# Designing a minibinder against a PadR domain

A phenylalanine on a target helix lay at the heart of the site, touched by both helices of a 63-residue minibinder. The target was a transcription regulator PadR N-terminal domain-containing protein from an uncultured Rubrobacteraceae bacterium. All structures and binding effects here, however plausible, were computed rather than measured.

Target sequence: MHVACHRVAVLRMSGNVLGAPSSVWLVPFLLLGLRRGVSLGQELRRRMSELGFRERRRGDLYRALNQMEDEGMVFCNRDGDDHEAPERSYAITEDGGSYLAFCAESLVRCQQEIKSFFDAYERIGQRSV

Starting binder: VRIRLPNGREISLEDFLLIPALVESYEDFVREMPGEERRLARKFRRIIERHAREVGLEVEFPA

Folding the sequences together gives this model.
């Protein structure tokens, strides 16, 4: 029953970017990690955690990887001759590489819109004080 | 920061910016790419539609 405290509204504006990114943000960062040579799910999780990503539910990262495999973006190695690996390994597919490039274009657009917002906000702050 | 959609749901500003950007990138992708790669375009559209559904945002793709 959150009627929302007035003070909390201001603080939320500064913190939400890093707190709980949706799956739309998770996919391109996972693909980027795979493209840079990371193959193990635990290492992907560690790198995402270093970026500030926090899973809302246990296993969100592996659920995202499974969905990406169903969509043909990644390949999960299940039948390798080296069964000594304790974790599943993943690799980016050709379609995954194409989607990563596509996401990079979208992130450029997002960056420009965020910049425009803060430019406008900064001008208001300088004038009102 | 949260945005209230016409359907009454709330989404983060970050999601509201990225999903339309994906739709715009899809429009450019299709325009610059003849029908030879319709499989890939169809796959990308489906992924974007899934993300939009997950956050309750309705999106419209070009014909």
């Amino acid at each position: 029953m959150h009627v929302a405290c007035h003070r909390v509204a201001v603080l939320r504006m500064s913190g939400n970017v890093l707190g709980a990114p949706s799956s739309v943000w998770l996919v391109p960062f996972l693909l980027l990690g795979l493209r840079r040579g990371v193959s193990l799910g635990q290492e992907l999780r560690r790198r995402m955690s270093e970026l500030g990503f926090r899973e809302r539910r246990r296993g969100d990262l592996y659920r995202a990887l499974n969905q990406m495999e169903d969509e043909g973006m990644v390949f999960c190695n299940r039948d390798g001759d080296d069964h000594e690996a304790p974790e599943r390994s993943y690799a980016i597919t050709e379609d995954g590489g194409s989607y990563l490039a596509f996401c990079a274009e979208s992130l450029v657009r997002c960056q420009q819109e965020i910049k425009s917002f803060f430019d406008a906000y900064e001008r208001i702050g300088q004038r009102s004080v | 920061v949260r945005i209230r959609l016409p359907n009454g749901r709330e989404i983060s500003l970050e999601d509201f910016l990225l999903i339309p950007a994906l739709v715009e990138s899809y429009e450019d992708f299709v325009r610059e790419m003849p029908g030879e790669e319709r499989r890939l375009a169809r796959k990308f559209r489906r992924i974007i539609e899934r993300h939009a559904r997950e956050v309750g945002l309705e999106v419209e793709f070009p014909a």

The binder's first helix ran from the target's Trp25 past that phenylalanine, Phe102, to Arg109. Its second helix covered the target's Tyr99 and formed salt bridges with Glu71 and Asp95. Each round edited the best binder so far, called the reference, and was compared with it.

## Round 1: Glu14Asp and Glu24Gln

Glu14Asp and Glu24Gln, both in the first helix, left predicted binding about the same. The binder's Glu14 had rested on the target's Trp25, and Glu24 had formed a salt bridge with Arg109. Neutral glutamine cannot keep that bridge, but the variant's pose was too uncertain to interpret.

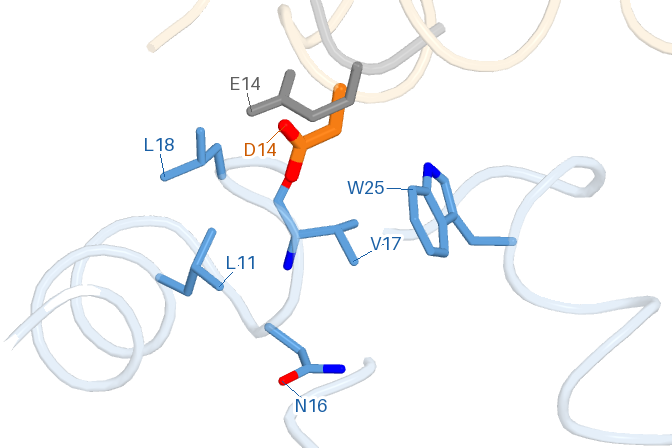
Glu14Asp near the target's Val17 and Trp25, with the old side chain gray, the new one orange and target residues blue. Here and below, any dashes link polar atoms that lie close in one sampled model; only those that persist from model to model count as bonds in the text.

## Round 2: Leu17Val

Leu17Val made little difference to predicted binding. This first-helix leucine had packed against the target's Ile114, whereas the shorter valine only grazed Cys110 in a shifted pose. The Ile114 contact therefore seemed dispensable.

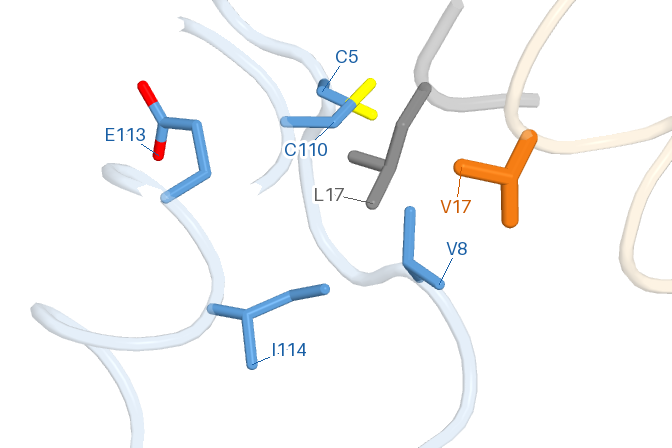
Leu17Val near the target's Cys110, Glu113 and Ile114.

## Round 3: Glu14Arg and Glu24Leu

With Glu14Arg and Glu24Leu, predicted binding was again essentially unchanged. No reliable pose emerged, but the loss of both acids suggested that neither was essential beside the target's Trp25 and Arg109. The starting design remained the reference.

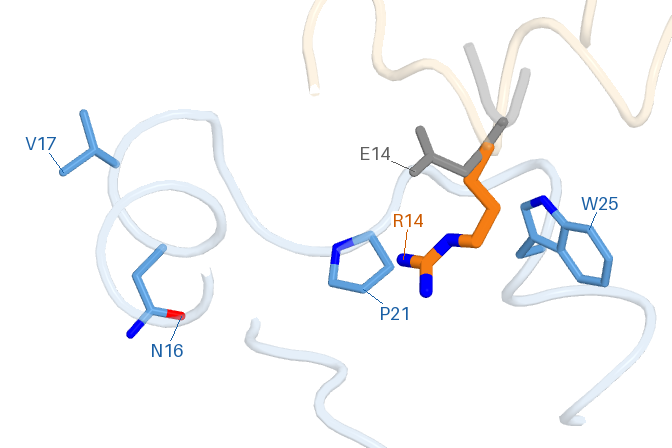
Glu14Arg near the target's Val17, Pro21 and Trp25.

## Round 4: Val1Gln and Asp15Ile

Val1Gln with Asp15Ile weakened predicted binding. The binder's terminal Val1 had touched the target's Met13, and Asp15, in the first helix, had hydrogen-bonded to Ser22. An isoleucine side chain cannot make that bond, though the variant could not be placed confidently and either edit might have been responsible.

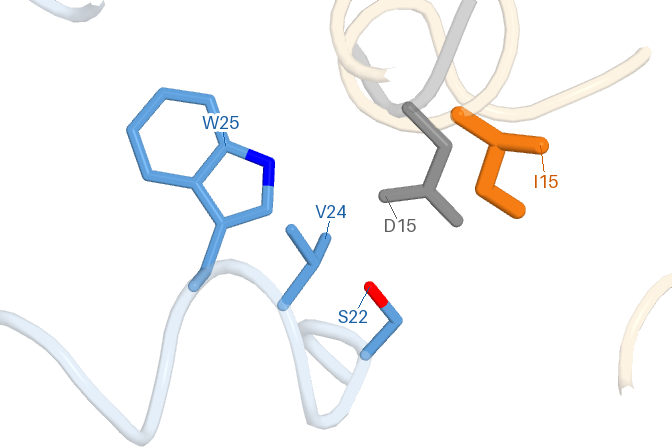
Asp15Ile, overlaid on the reference pose, near the target's Ser22, Val24 and Trp25.

## Round 5: Arg39Leu and Leu40His

Predicted binding was weaker after Arg39Leu and Leu40His. Both second-helix residues had met the target's Asp95, the arginine through a salt bridge and the leucine by packing. Losing the charge pair was a plausible cause, but there was no dependable pose to check.

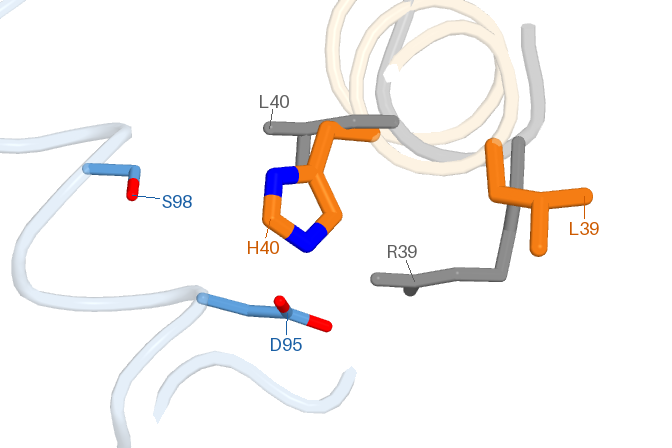
Arg39Leu and Leu40His near the target's Asp95 and Ser98.

## Round 6: Glu14Ala

Glu14Ala gave stronger predicted binding and became the reference. Like the glutamate, alanine packed on the target's Trp25, but its backbone also hydrogen-bonded to Trp25 and to the backbone of the target's Leu18, against which it now rested. The small side chain probably allowed a closer approach. The pose shifted, and the gain came despite the loss of the binder's Glu24 salt bridge to Arg109.

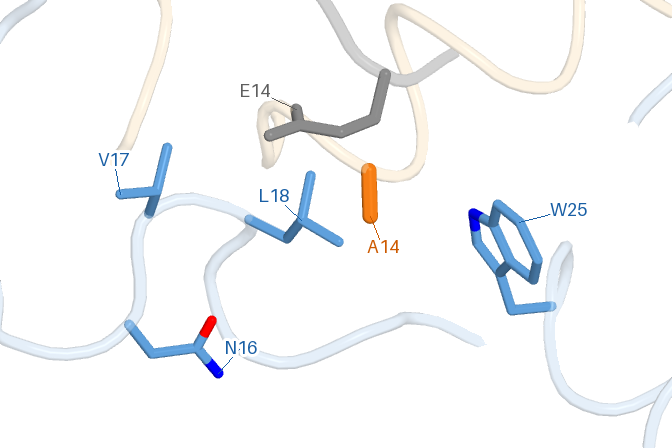
Glu14Ala near the target's Val17, Leu18 and Trp25.

## Round 7: Leu17His and Glu58Met

Leu17His and Glu58Met made predicted binding far weaker. The binder's Leu17 had only brushed the target's Leu18, and its loop residue Glu58 had no lasting contact. These sparse contacts did not explain the drop, and the new pose was uncertain.

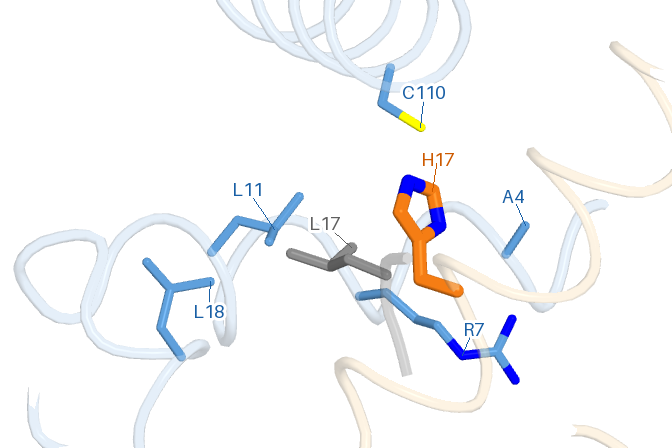
Leu17His near the target's Leu11, Leu18 and Cys110.

## Round 8: Val1Met

Val1Met alone led to weaker predicted binding. In the reference, valine packed on the target's Met13 and Val17 and made backbone hydrogen bonds with Asn16 and Val17. Methionine kept only a glancing contact with Met13, suggesting that compact valine better held the terminus against this stretch.

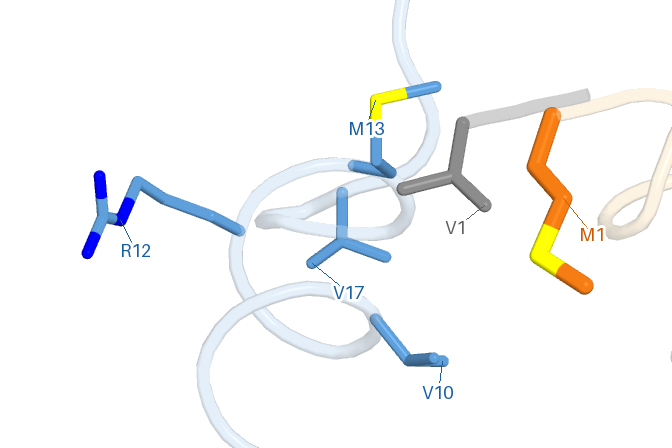
Val1Met near the target's Met13 and Val17.

## Round 9: Ala14Tyr and Glu54Gln

The pair Ala14Tyr and Glu54Gln also weakened predicted binding. Tyrosine kept the backbone bond to the target's Trp25 and packed on Asn16, Val17 and Trp25, but lost alanine's backbone bond to the target's Leu18, perhaps through its bulk. The binder's residue 54, in the second helix, only skimmed Ser23 in either form, though its contribution could not be excluded.

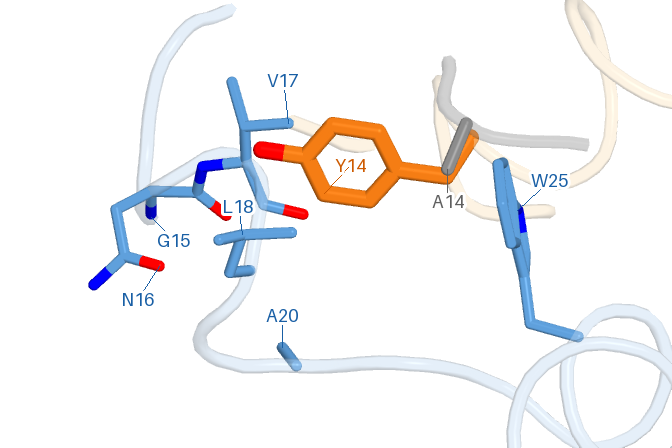
Ala14Tyr near the target's Asn16, Val17, Leu18 and Trp25.

## Round 10: Val1Tyr and Arg4Tyr

Val1Tyr plus Arg4Tyr produced weaker predicted binding. The terminal tyrosine lost valine's packing and backbone bonds around the target's Val17, while the binder's strand position 4 made no steady contact before or after. The detached terminus was the likelier cause, and added packing on the target's Ser106 did not compensate.

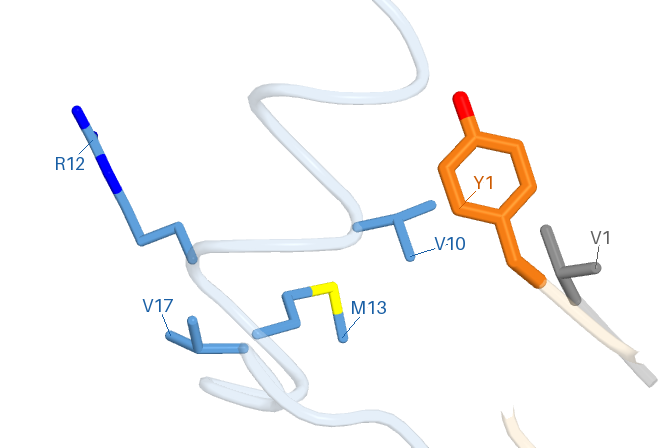
Val1Tyr near the target's Met13 and Val17.

## Round 11: Leu18Phe

Leu18Phe strengthened predicted binding and was carried forward alongside Ala14. In the binder's first helix, leucine had touched the target's Val24 and Trp25. Phenylalanine kept both and also reached Pro28, Cys103 and Leu107, apparently filling a hydrophobic pocket more completely. The backbone of the binder's Ala21 gained a hydrogen bond to Ser106.

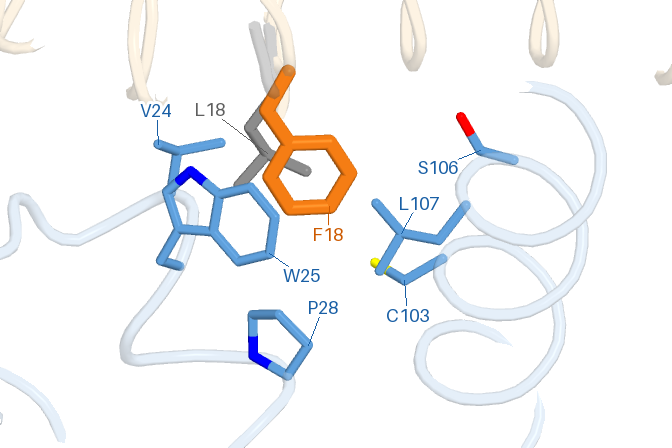
Leu18Phe among the target's Val24, Trp25, Pro28, Cys103 and Leu107.

## Round 12: Leu40Ile and Glu54Met

Predicted binding became much weaker with Leu40Ile and Glu54Met. Isoleucine retained leucine's contact with the target's Asp95 but not with Ser98. Methionine lost the hydrogen bond that glutamate made to the target's Ser23 in this reference, and the binder's Ala21 lost its bond to Ser106. Any of these losses could have contributed.

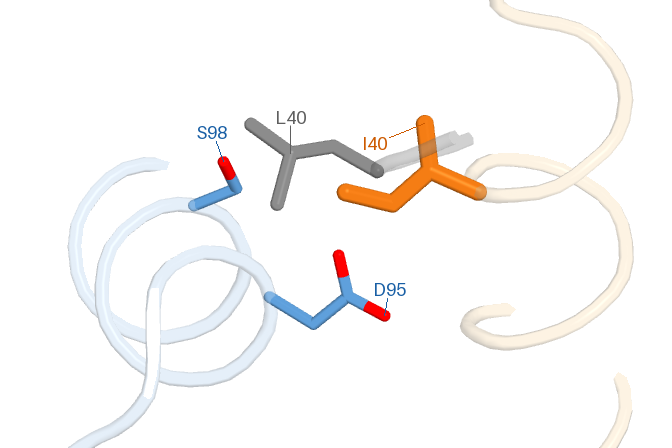
Leu40Ile near the target's Asp95 and Ser98.

## Round 13: Ser25Asn and Phe44Ile

Ser25Asn with Phe44Ile yielded stronger predicted binding, and both entered the reference. In the first helix, asparagine kept serine's hydrogen bond to the target's Ser106 and added bonds to Arg109 and the Phe102 backbone, as its longer amide side chain permits. In the second helix, isoleucine still packed on Tyr99 and Phe102 but no longer on Ser98. The new bonds offered an explanation, although neither edit was tested alone.

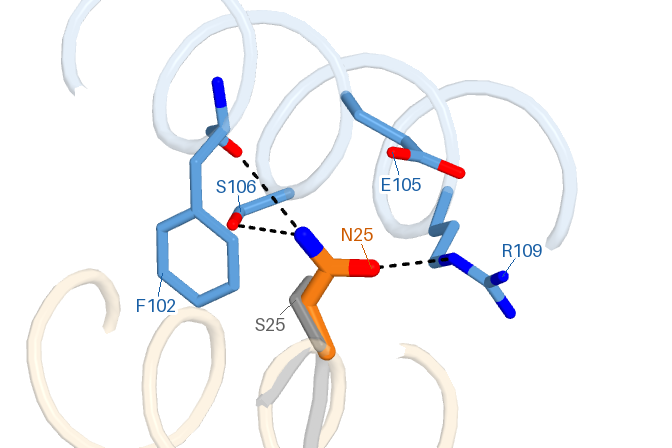
Ser25Asn, with the old binder overlaid on the new pose, near the target's Phe102, Ser106 and Arg109.

## Round 14: Ile19Gln

Ile19Gln left predicted binding far weaker. This first-helix isoleucine had packed on the target's Val24, a nonpolar partner poorly suited to an amide. With no trustworthy pose, lost packing could not be distinguished from a disturbed binder fold.

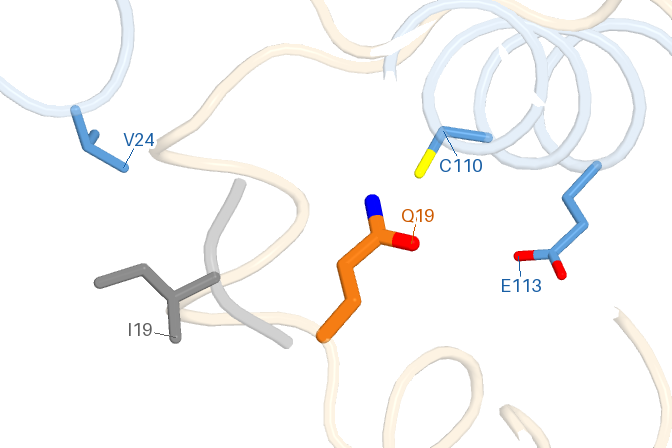
Ile19Gln, overlaid on the reference pose, near the target's Val24.

## Round 15: Arg2Leu and Phe18Lys

Much weaker predicted binding followed Arg2Leu and Phe18Lys. Removing the binder's strand residue Arg2 eliminated a like charge near the target's Arg56, but lysine put a charge where the phenylalanine ring had filled the hydrophobic pocket. The latter was the more probable cause, though the pose was unresolved.

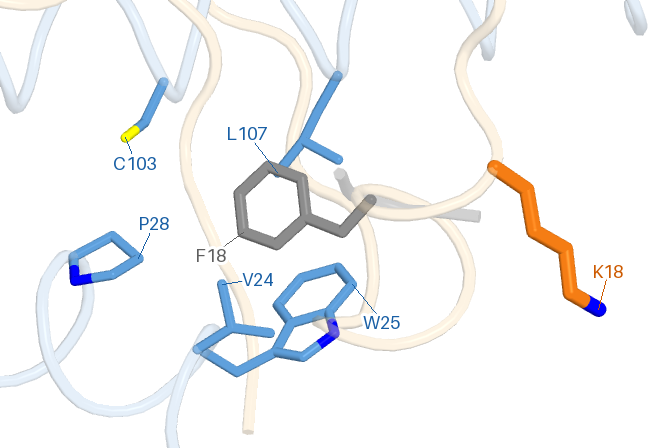
Phe18Lys, overlaid on the reference pose, among the target's Val24, Trp25, Pro28, Cys103 and Leu107.

## Round 16: Arg2Tyr and Ile47Arg

Arg2Tyr and Ile47Arg sharply weakened predicted binding. Tyrosine, replacing the charge near the target's Arg56, grazed Val10 and Leu11. In the second helix, arginine kept isoleucine's contacts with Met73 and Tyr99 and added a salt bridge to Glu71. The contacts alone did not explain the result, but partly burying a charge may have cost more than the bridge returned.

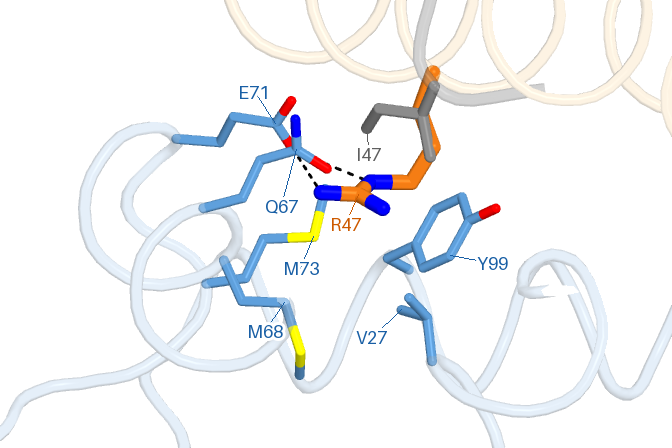
Ile47Arg near the target's Glu71, Met73 and Tyr99.

## Round 17: Val1Tyr

Tested by itself, Val1Tyr weakened predicted binding. Valine's backbone hydrogen bond to the target's Val17 disappeared, and tyrosine found no stable partner. Gains elsewhere, at the target's Trp25 and Ser106, apparently did not offset the loose terminus.

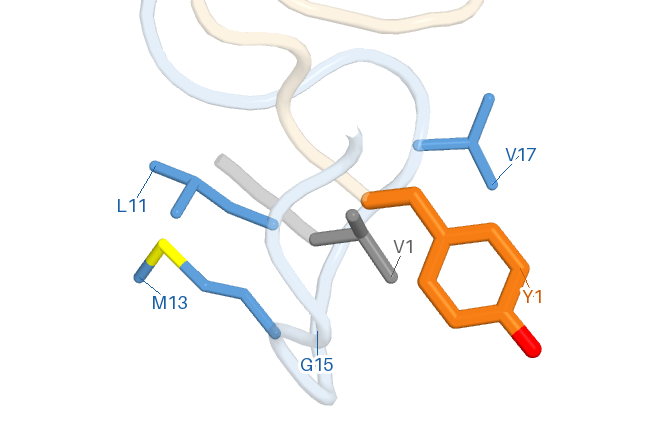
Val1Tyr near the target's Met13 and Val17.

## Round 18: Asp15Phe

Asp15Phe resulted in far weaker predicted binding. Aspartate had hydrogen-bonded to the target's Ser22 and packed on Val24. No convincing pose was found, but together with round 4, this suggested that the position needed a small polar side chain.

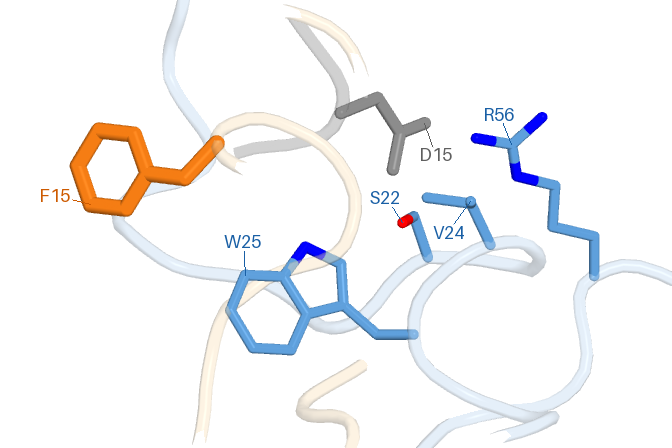
Asp15Phe, overlaid on the reference pose, near the target's Ser22, Val24 and Trp25.

## Round 19: Val1Met and Pro20Arg

With Val1Met and Pro20Arg, predicted binding was stronger, and both were kept. Methionine lost the backbone bond to the target's Val17. In the first helix, arginine replaced a proline that had no steady contact and formed a salt bridge with the target's Glu113, while the binder's Asp15 gained a bond to Trp25. Since Val1Met alone had been unfavorable on an earlier reference, arginine probably drove the gain, but it was never isolated.

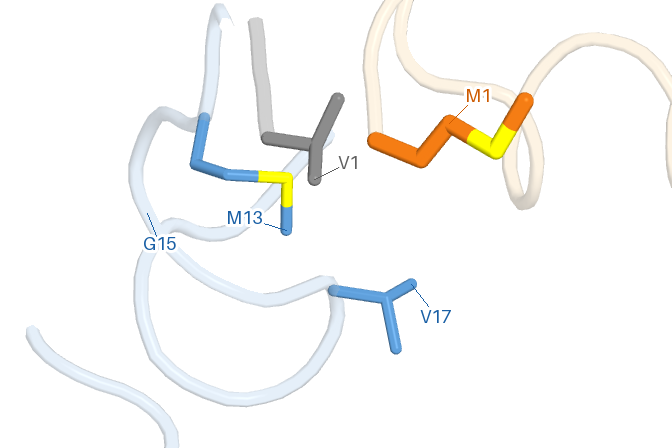
Val1Met near the target's Met13, Gly15 and Val17.

## The final design

The round 19 design was the best overall, with a confidently modelled interface and far stronger predicted binding than the start. It carried Val1Met, Glu14Ala, Leu18Phe, Pro20Arg, Ser25Asn and Phe44Ile.

Final binder: MRIRLPNGREISLADFLFIRALVENYEDFVREMPGEERRLARKIRRIIERHAREVGLEVEFPA

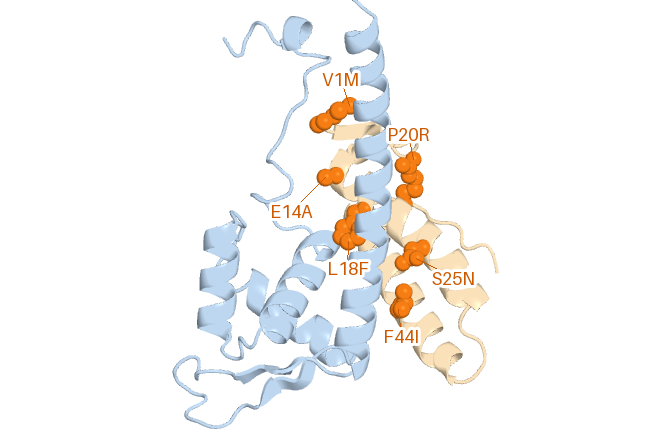
The final complex, with the target pale blue, the binder pale orange and side chains that differ from the start as orange spheres.

## What this target wants from a binder

The predictions favored a hydrophobic center. Binder position 18 suited an aromatic ring in the pocket between the target's Trp25 and Leu107, with alanine at 14 and isoleucine at 19 nearby. The binder's Leu22, Phe29, Ile44 and Ile48 covered the target's Phe102, and Ile47 met Met73 and Tyr99.

Around that center, the favored designs had matched polar partners: binder Asp15 with target Ser22, Asn25 with Ser106 and Arg109, and Glu54 with Ser23. Salt bridges joined binder Arg20 to Glu113, Asp28 to Arg109, Arg39 and Lys43 to Asp95, and Arg50 to Glu71.

The predictions argued against a hydrophobic residue at binder position 15, glutamine at 19, and methionine or tyrosine as a lone edit at 1. On evidence from paired edits only, they also disfavored a positive charge at 18 or 47, tyrosine at 14, and removing the polar partners at 39 and 54.